An antibody Fv against a COMM domain-containing protein

The starting design was an antibody Fv that sat on the helices and loops of a COMM domain-containing protein. Every structure and binding outcome described here was computed, and none was measured.

Target: MQLHFTKDVLPDSVSTDFQNLNKLNEQQFLCLIEILFQFLLEPKETERFMQKLTEFAGQHGMSAGPLRNLMKSVLLVPQGALKKNLTTEQIREDLVTLGLYEDKSALFSQQWGEHYAALSRLAVGQTLMVNQLVDMEWKFGVTVGTSEIYKVGNIFLQLKLVVRKGNSTENIYMELTLPQFYNFLHEMERAKASMECFS

Starting design: VH: EVQLVQSGAEVKKPGASVKVSCKASGYTFTDYNIHWVRQAPGQGLEWIGYIDPAFGLTTYRRKFQGRVTMTADTSTSTVYMELSSLRSEDTAVYYCARALNRHSPWDFDYWGQGTLVTVSS VL: DVQVTQSPSSLSASVGDRVTITCRSSQSVVKSRGKDLLSWYLHKPGKAPQLLIYEASTRASGVPDRFSGSGSGTDFTLTISSLQPEDFATYYCQQYYDNVFTFGQGTKVEIK

Numbering is sequential along each chain. Binder residues are marked heavy or light, and unmarked residues belong to the target. Heavy CDR-H2 lay against Lys23 and a largely nonpolar patch formed by Met62, Pro66 and Leu70. Light CDR-L1, light CDR-L3 and heavy CDR-H3 gathered around Tyr101.

Round 1 tried heavy N33D with light Y96F. Heavy Asn33 in CDR-H1 had grazed Lys23, and light Tyr96 in CDR-L3 had rested on Tyr101. The variant was predicted to outbind the start and became the baseline, the design on which further swaps were made. Heavy Asp33 formed a salt bridge with Lys23, while light Phe96 kept the ring contact. Charge pairing probably helped, though the swaps were not separated.

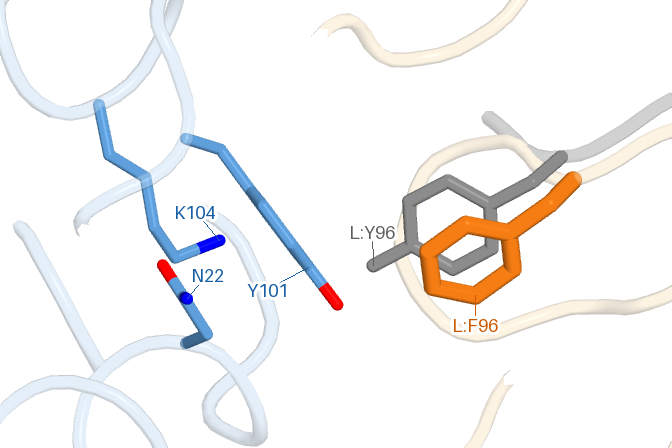
Light Y96F near Asn22, Tyr101 and Lys104, with the old side chain gray, the new one orange and target residues blue. These views use one predicted model apiece and draw its polar contacts as dashes; the description keeps to bonds found in a majority of the models.

Round 2 tried heavy G56N/W106N. Heavy Gly56 in CDR-H2 had no lasting contact, and heavy Trp106 in CDR-H3 had leaned on Tyr101. Placed in the baseline, the pair shifted predicted binding favorably and was kept. Heavy Asn106 let go of the target, but heavy Asn56 hydrogen-bonded to the Gly61 backbone and heavy Phe55 paired backbones with Ser63. Better anchoring of CDR-H2 may have outweighed the lost packing.

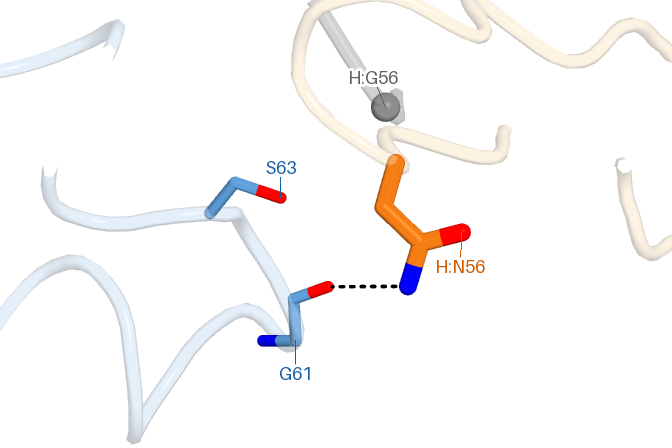
Heavy G56N beside Gly61 and Ser63.

Round 3 tried heavy P53M/A54F in CDR-H2. The proline had no stable partner, and the alanine had brushed Ser63 and Pro66. Once the binder took on both, its modelled engagement was enhanced, and they were carried forward. Heavy Phe54 packed against Asn20, Pro66 and Leu70, while heavy Met53 found no partner. The ring likely covered nonpolar surface beyond a methyl group's reach.

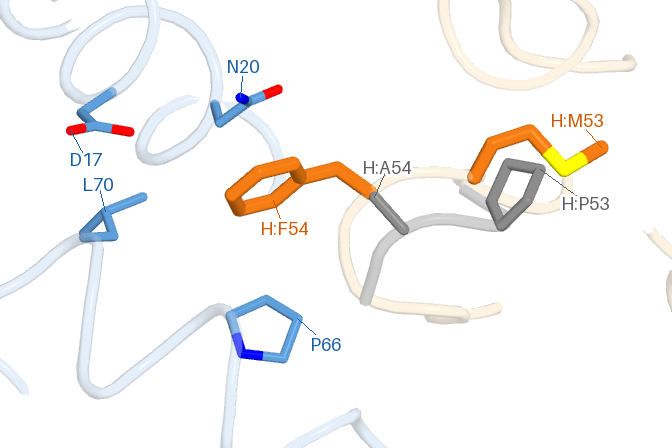
Heavy P53M/A54F with Asn20, Pro66 and Leu70.

Round 4 tried the reversions heavy N56G/N106W. Heavy Asn56 now only skimmed Gly61 and Ser63, and heavy Asn106 remained unengaged. As a result of the swaps, predicted affinity was lost, so the baseline stood. The tryptophan regained Tyr101, but neighboring CDR-H3 residues gave up contacts with Thr16, Lys23 and Tyr101. Others formed, leaving the cause unclear.

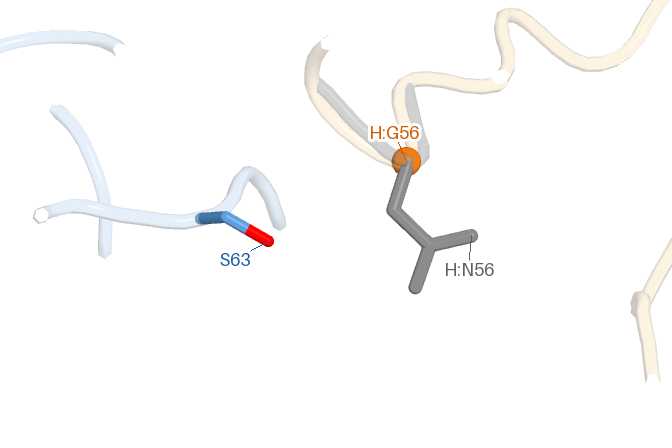
Heavy N56G beside Ser63.

Round 5 brought heavy D52W/N56L/N101Q. Heavy Asp52 had lain against Lys23, heavy Asn56 had skimmed Gly61 and Ser63, and the backbone of heavy Asn101 had bonded to Lys23. The set badly hurt predicted binding and was dropped. Heavy Trp52 reached Asn20, Lys23, Leu24 and Met62, while the other two new residues held nothing. Heavy Phe54 and heavy Phe55 both lost contacts, suggesting that the bulky indole crowded them.

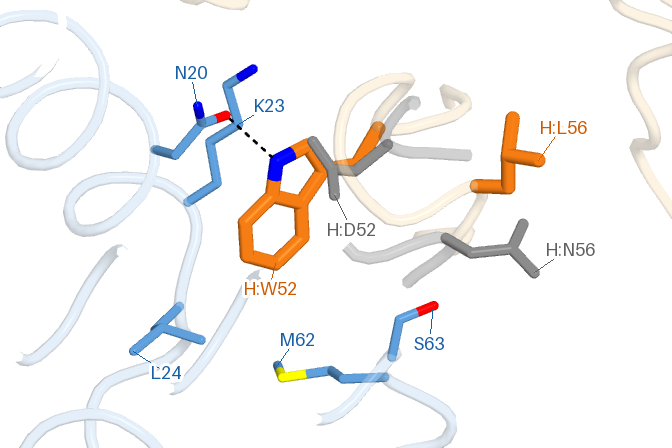
Heavy D52W/N56L with Asn20, Lys23, Leu24, Met62 and Ser63.

Round 6 tried heavy L57S/N106W with light F101L. Of the old residues, only heavy Leu57 had a steady partner, Met62. This binder was predicted to outbind the baseline and replaced it. Heavy Ser57 still met Met62, heavy Trp106 packed against Lys23 and hydrogen-bonded to Tyr101, and light Leu101 stayed out of contact. Heavy Asn56 also gained a bond to Ser63. Smaller side chains may have let the loops settle, but no single swap could be credited.

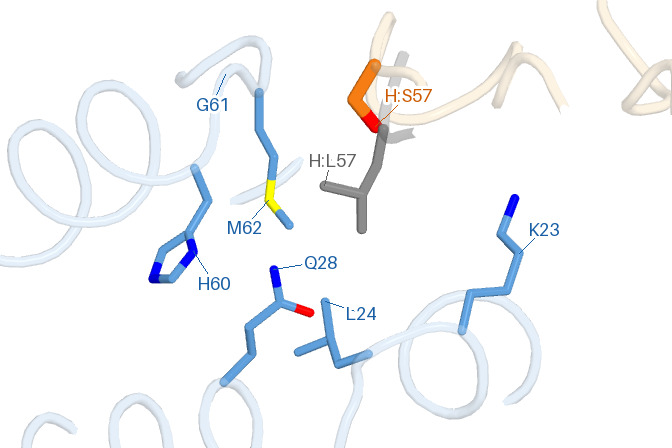
Heavy L57S near Lys23, Gly61 and Met62.

Round 7 tried heavy N56G with light V30P. The asparagine had bonded to Ser63, and the valine, in CDR-L1, had rested on Tyr101. Placed in the baseline, the pair left predicted binding about where it was and was not adopted. Both contacts faded, while the heavy Phe55 backbone gained a bond to Ser63, perhaps compensating.

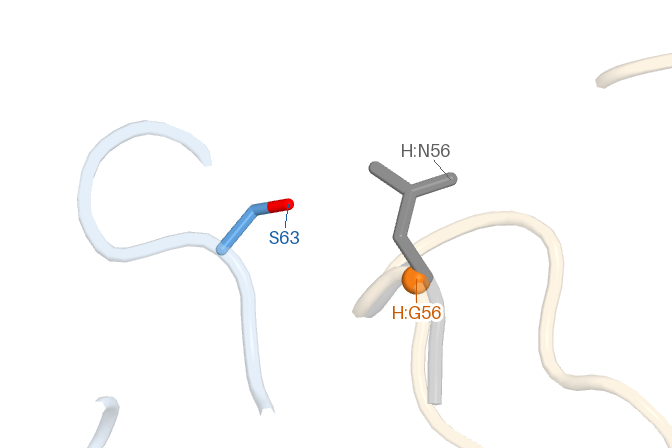
Heavy N56G next to Ser63.

Round 8 tried light V30T/F96W, where both old residues had touched Tyr101. With these swaps, modelled engagement was roughly preserved, and the baseline stayed. Both replacements still packed against Tyr101, suggesting room for a small polar group and a larger ring.

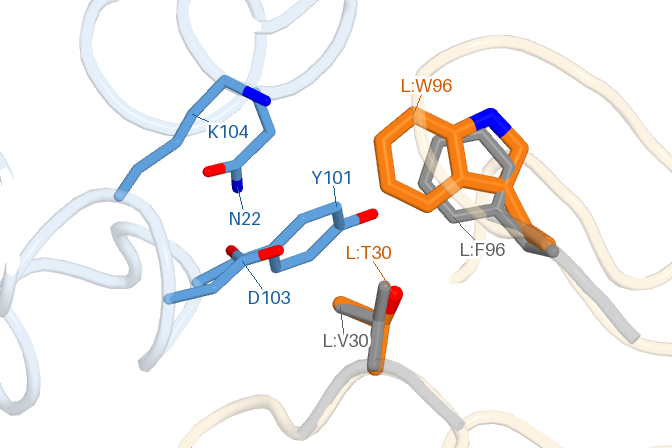
Light V30T/F96W with Asn22, Tyr101 and Asp103.

Round 9 tried heavy S57L with light K31F. The serine had touched Met62, and the lysine had held Glu102 through packing and a backbone bond. Much predicted affinity was lost as a result, and the pair was discarded. Heavy Leu57 touched Lys23 and Met62, light Phe31 scarcely reached Glu102, and light Asp98 lost its bond to Glu26. A loosened light chain, renewed bulk in CDR-H2, or both could have been responsible.

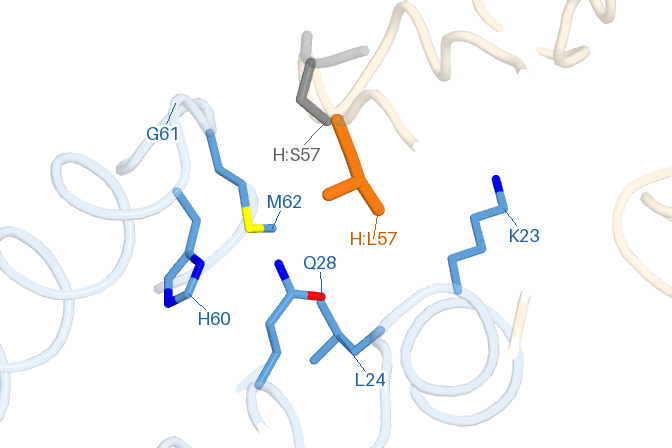
Heavy S57L near Lys23, Gly61 and Met62.

Round 10 turned to heavy D33N/F54A. The aspartate had paired with Lys23, and the phenylalanine had covered Asn20, Pro66 and Leu70. These reversions hurt computed binding severely and were rejected. Heavy Asn33 offered Lys23 only a neutral hydrogen bond, and heavy Ala54 just grazed Pro66. Losing charge pairing and nonpolar burial together probably explained the drop.

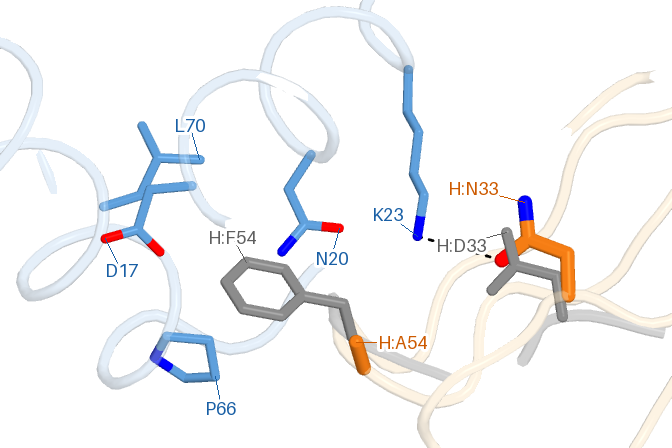
Heavy D33N/F54A with Asn20, Lys23, Pro66 and Leu70.

Round 11 tried heavy F54A with light S32Y/N99D. Heavy Phe54 had covered its patch, light Ser32 had touched Tyr101, and light Asn99 had touched Asn25. The variant was predicted to underperform the baseline and was set aside. Light Tyr32 bonded to Gln19 and packed against Gly99 and Tyr101, and light Asp99 bonded to Asn25. These additions apparently could not make up for the missing heavy-chain ring.

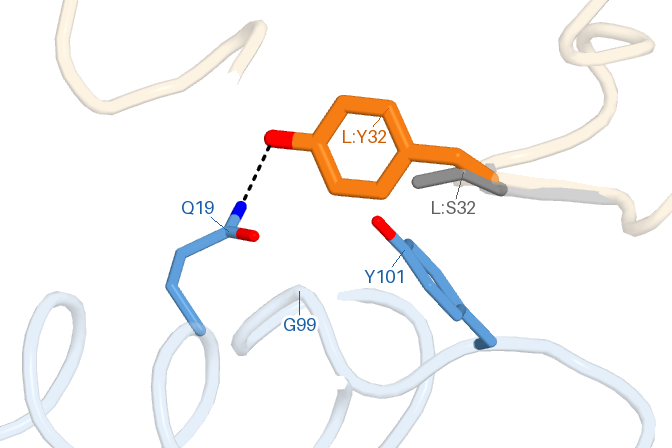
Light S32Y with Gln19, Gly99 and Tyr101.

Round 12 tried heavy F55Y with light V30N. The phenylalanine had nestled among Asn20, Leu24, Met62, Leu67 and Leu70, and the valine had met Tyr101. In the baseline, the swaps shifted predicted binding unfavorably and were not kept. Heavy Tyr55 bonded to the Asn20 backbone but lost Leu70, and light Asn30 traded Tyr101 for a bond to Asp103. Since that light position had tolerated other changes, a hydroxyl in a greasy pocket seemed the likelier cost.

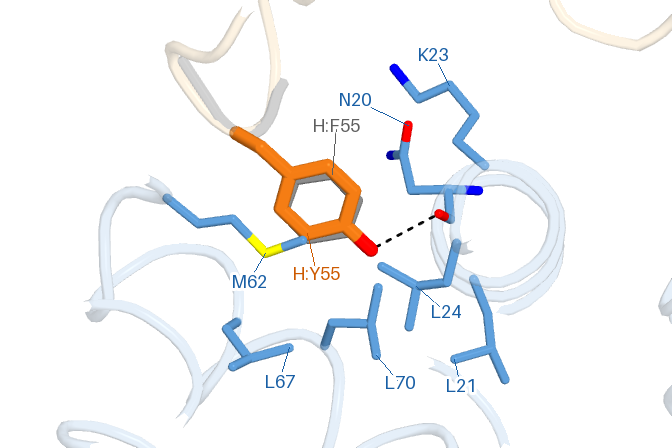
Heavy F55Y among Asn20, Leu24, Met62, Leu67 and Leu70.

Round 13 tried heavy F55L/S57V with light D98L. Heavy Phe55 had filled that pocket, heavy Ser57 had touched Met62, and light Asp98 had held Asn25 and the Glu26 backbone. When the binder took on all three, modelled engagement was greatly impaired, so the baseline remained. Heavy Val57 kept Met62, but heavy Leu55 lost Leu24, Met62 and Leu70, and light Leu98 lost the hydrogen bond. Poorer pocket filling and a missing polar anchor may both have counted.

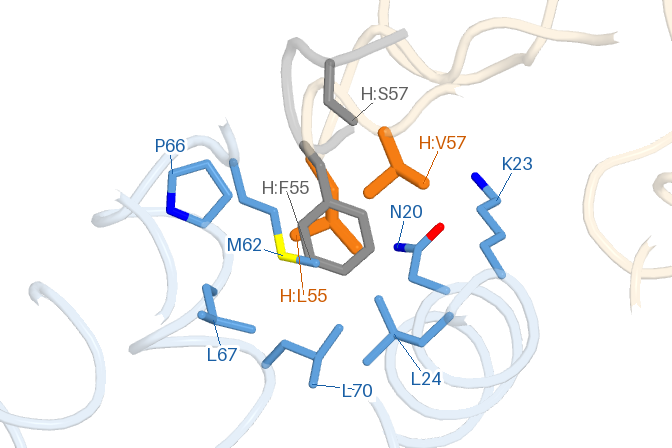
Heavy F55L/S57V with Leu24, Met62, Pro66, Leu67 and Leu70.

Round 14 tried heavy D33Q/F54Y/P105I. The aspartate had paired with Lys23, the phenylalanine had covered Asn20, Pro66 and Leu70, and the CDR-H3 proline had brushed Tyr101. As a result of the swaps, predicted affinity fell, and none was retained. Heavy Gln33 and heavy Ile105 packed against Lys23 without matching its charge, and heavy Tyr54 bonded to the Pro66 backbone but left Leu70. The new contacts were probably worth less than those surrendered.

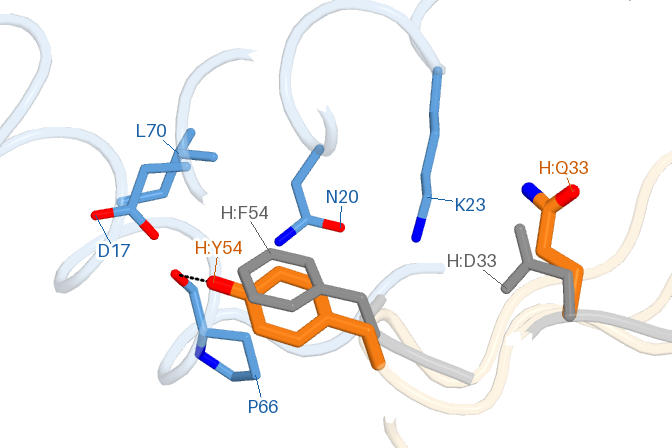
Heavy D33Q/F54Y with Asn20, Lys23, Pro66 and Leu70.

Round 15 took up heavy F54N/N56T with light G34Y. The old residues had respectively covered the Pro66 patch, bonded to Ser63, and bonded through the backbone to Glu102. The set hurt predicted binding and was dropped. Heavy Thr56 and light Tyr34 preserved those bonds, but heavy Asn54 hardly reached Asn20 and Pro66, again pointing to lost nonpolar packing.

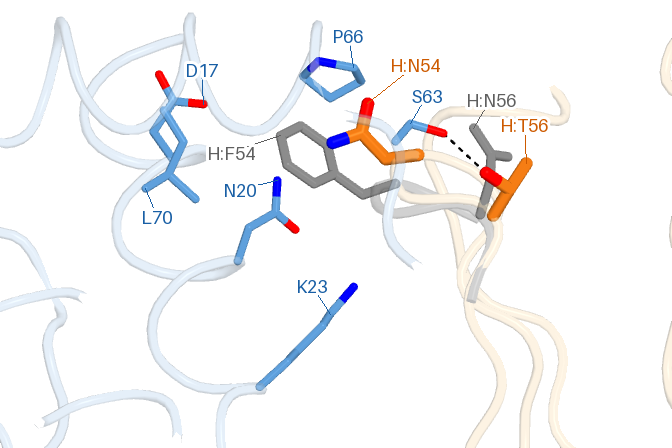
Heavy F54N/N56T with Asn20, Ser63, Pro66 and Leu70.

Round 16 tried heavy N56Q with light K31L, whose predecessors had held Ser63 and Glu102. This binder was predicted to roughly match the baseline, which stayed in place. Heavy Gln56 packed against Ser63 without a hydrogen bond, and light Leu31 kept both the packing and the backbone bond with Glu102. The lysine's charge therefore seemed dispensable.

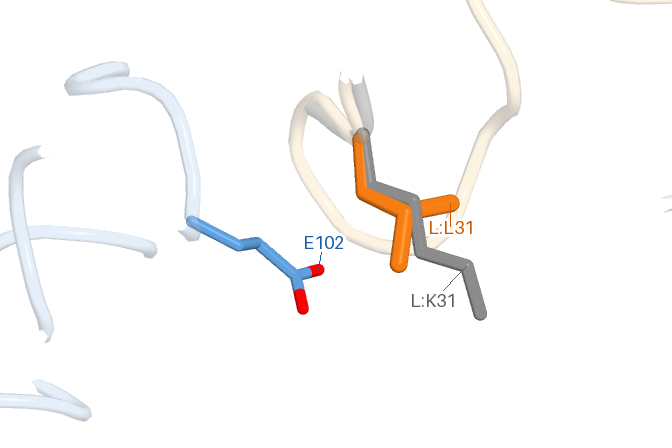
Light K31L beside Glu102.

The best design overall came from round 6 and was predicted to bind far better than the start, with a confidently modelled interface. It carried heavy N33D/P53M/A54F/G56N/L57S and light Y96F/F101L, with heavy Trp106 restored.

Final design: VH: EVQLVQSGAEVKKPGASVKVSCKASGYTFTDYDIHWVRQAPGQGLEWIGYIDMFFNSTTYRRKFQGRVTMTADTSTSTVYMELSSLRSEDTAVYYCARALNRHSPWDFDYWGQGTLVTVSS VL: DVQVTQSPSSLSASVGDRVTITCRSSQSVVKSRGKDLLSWYLHKPGKAPQLLIYEASTRASGVPDRFSGSGSGTDFTLTISSLQPEDFATYYCQQFYDNVLTFGQGTKVEIK

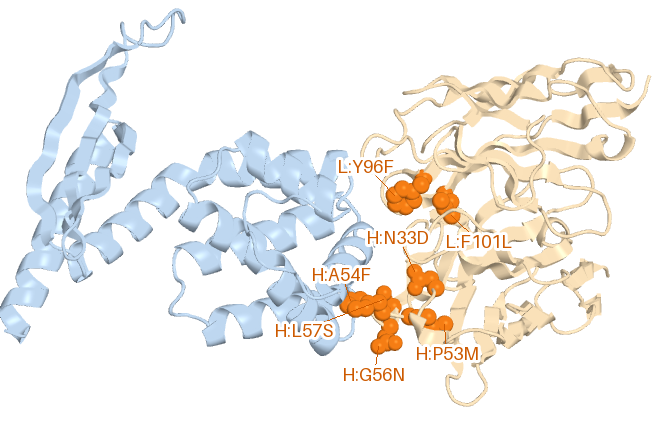
The final complex, with the target pale blue, the binder pale orange and side chains that differ from the start as orange spheres.

Taken together, the predictions favored phenylalanines at heavy 54 and 55 for the nonpolar surface around Leu70, and aspartates at heavy 33 and 52 to pair with Lys23. They also favored a small serine at heavy 57, aromatic residues at light 96 and heavy 106 beside Tyr101, a backbone bond from light 31 to Glu102, and a hydrogen-bonding side chain at light 98. Heavy 56 and light 30 appeared more forgiving. Because the swaps came in groups, each preference remained an inference. The changes to avoid were shrinking either CDR-H2 phenylalanine or making it polar, neutralizing the partners of Lys23, and adding bulk at heavy 52 or 57, even when new contacts appeared in exchange.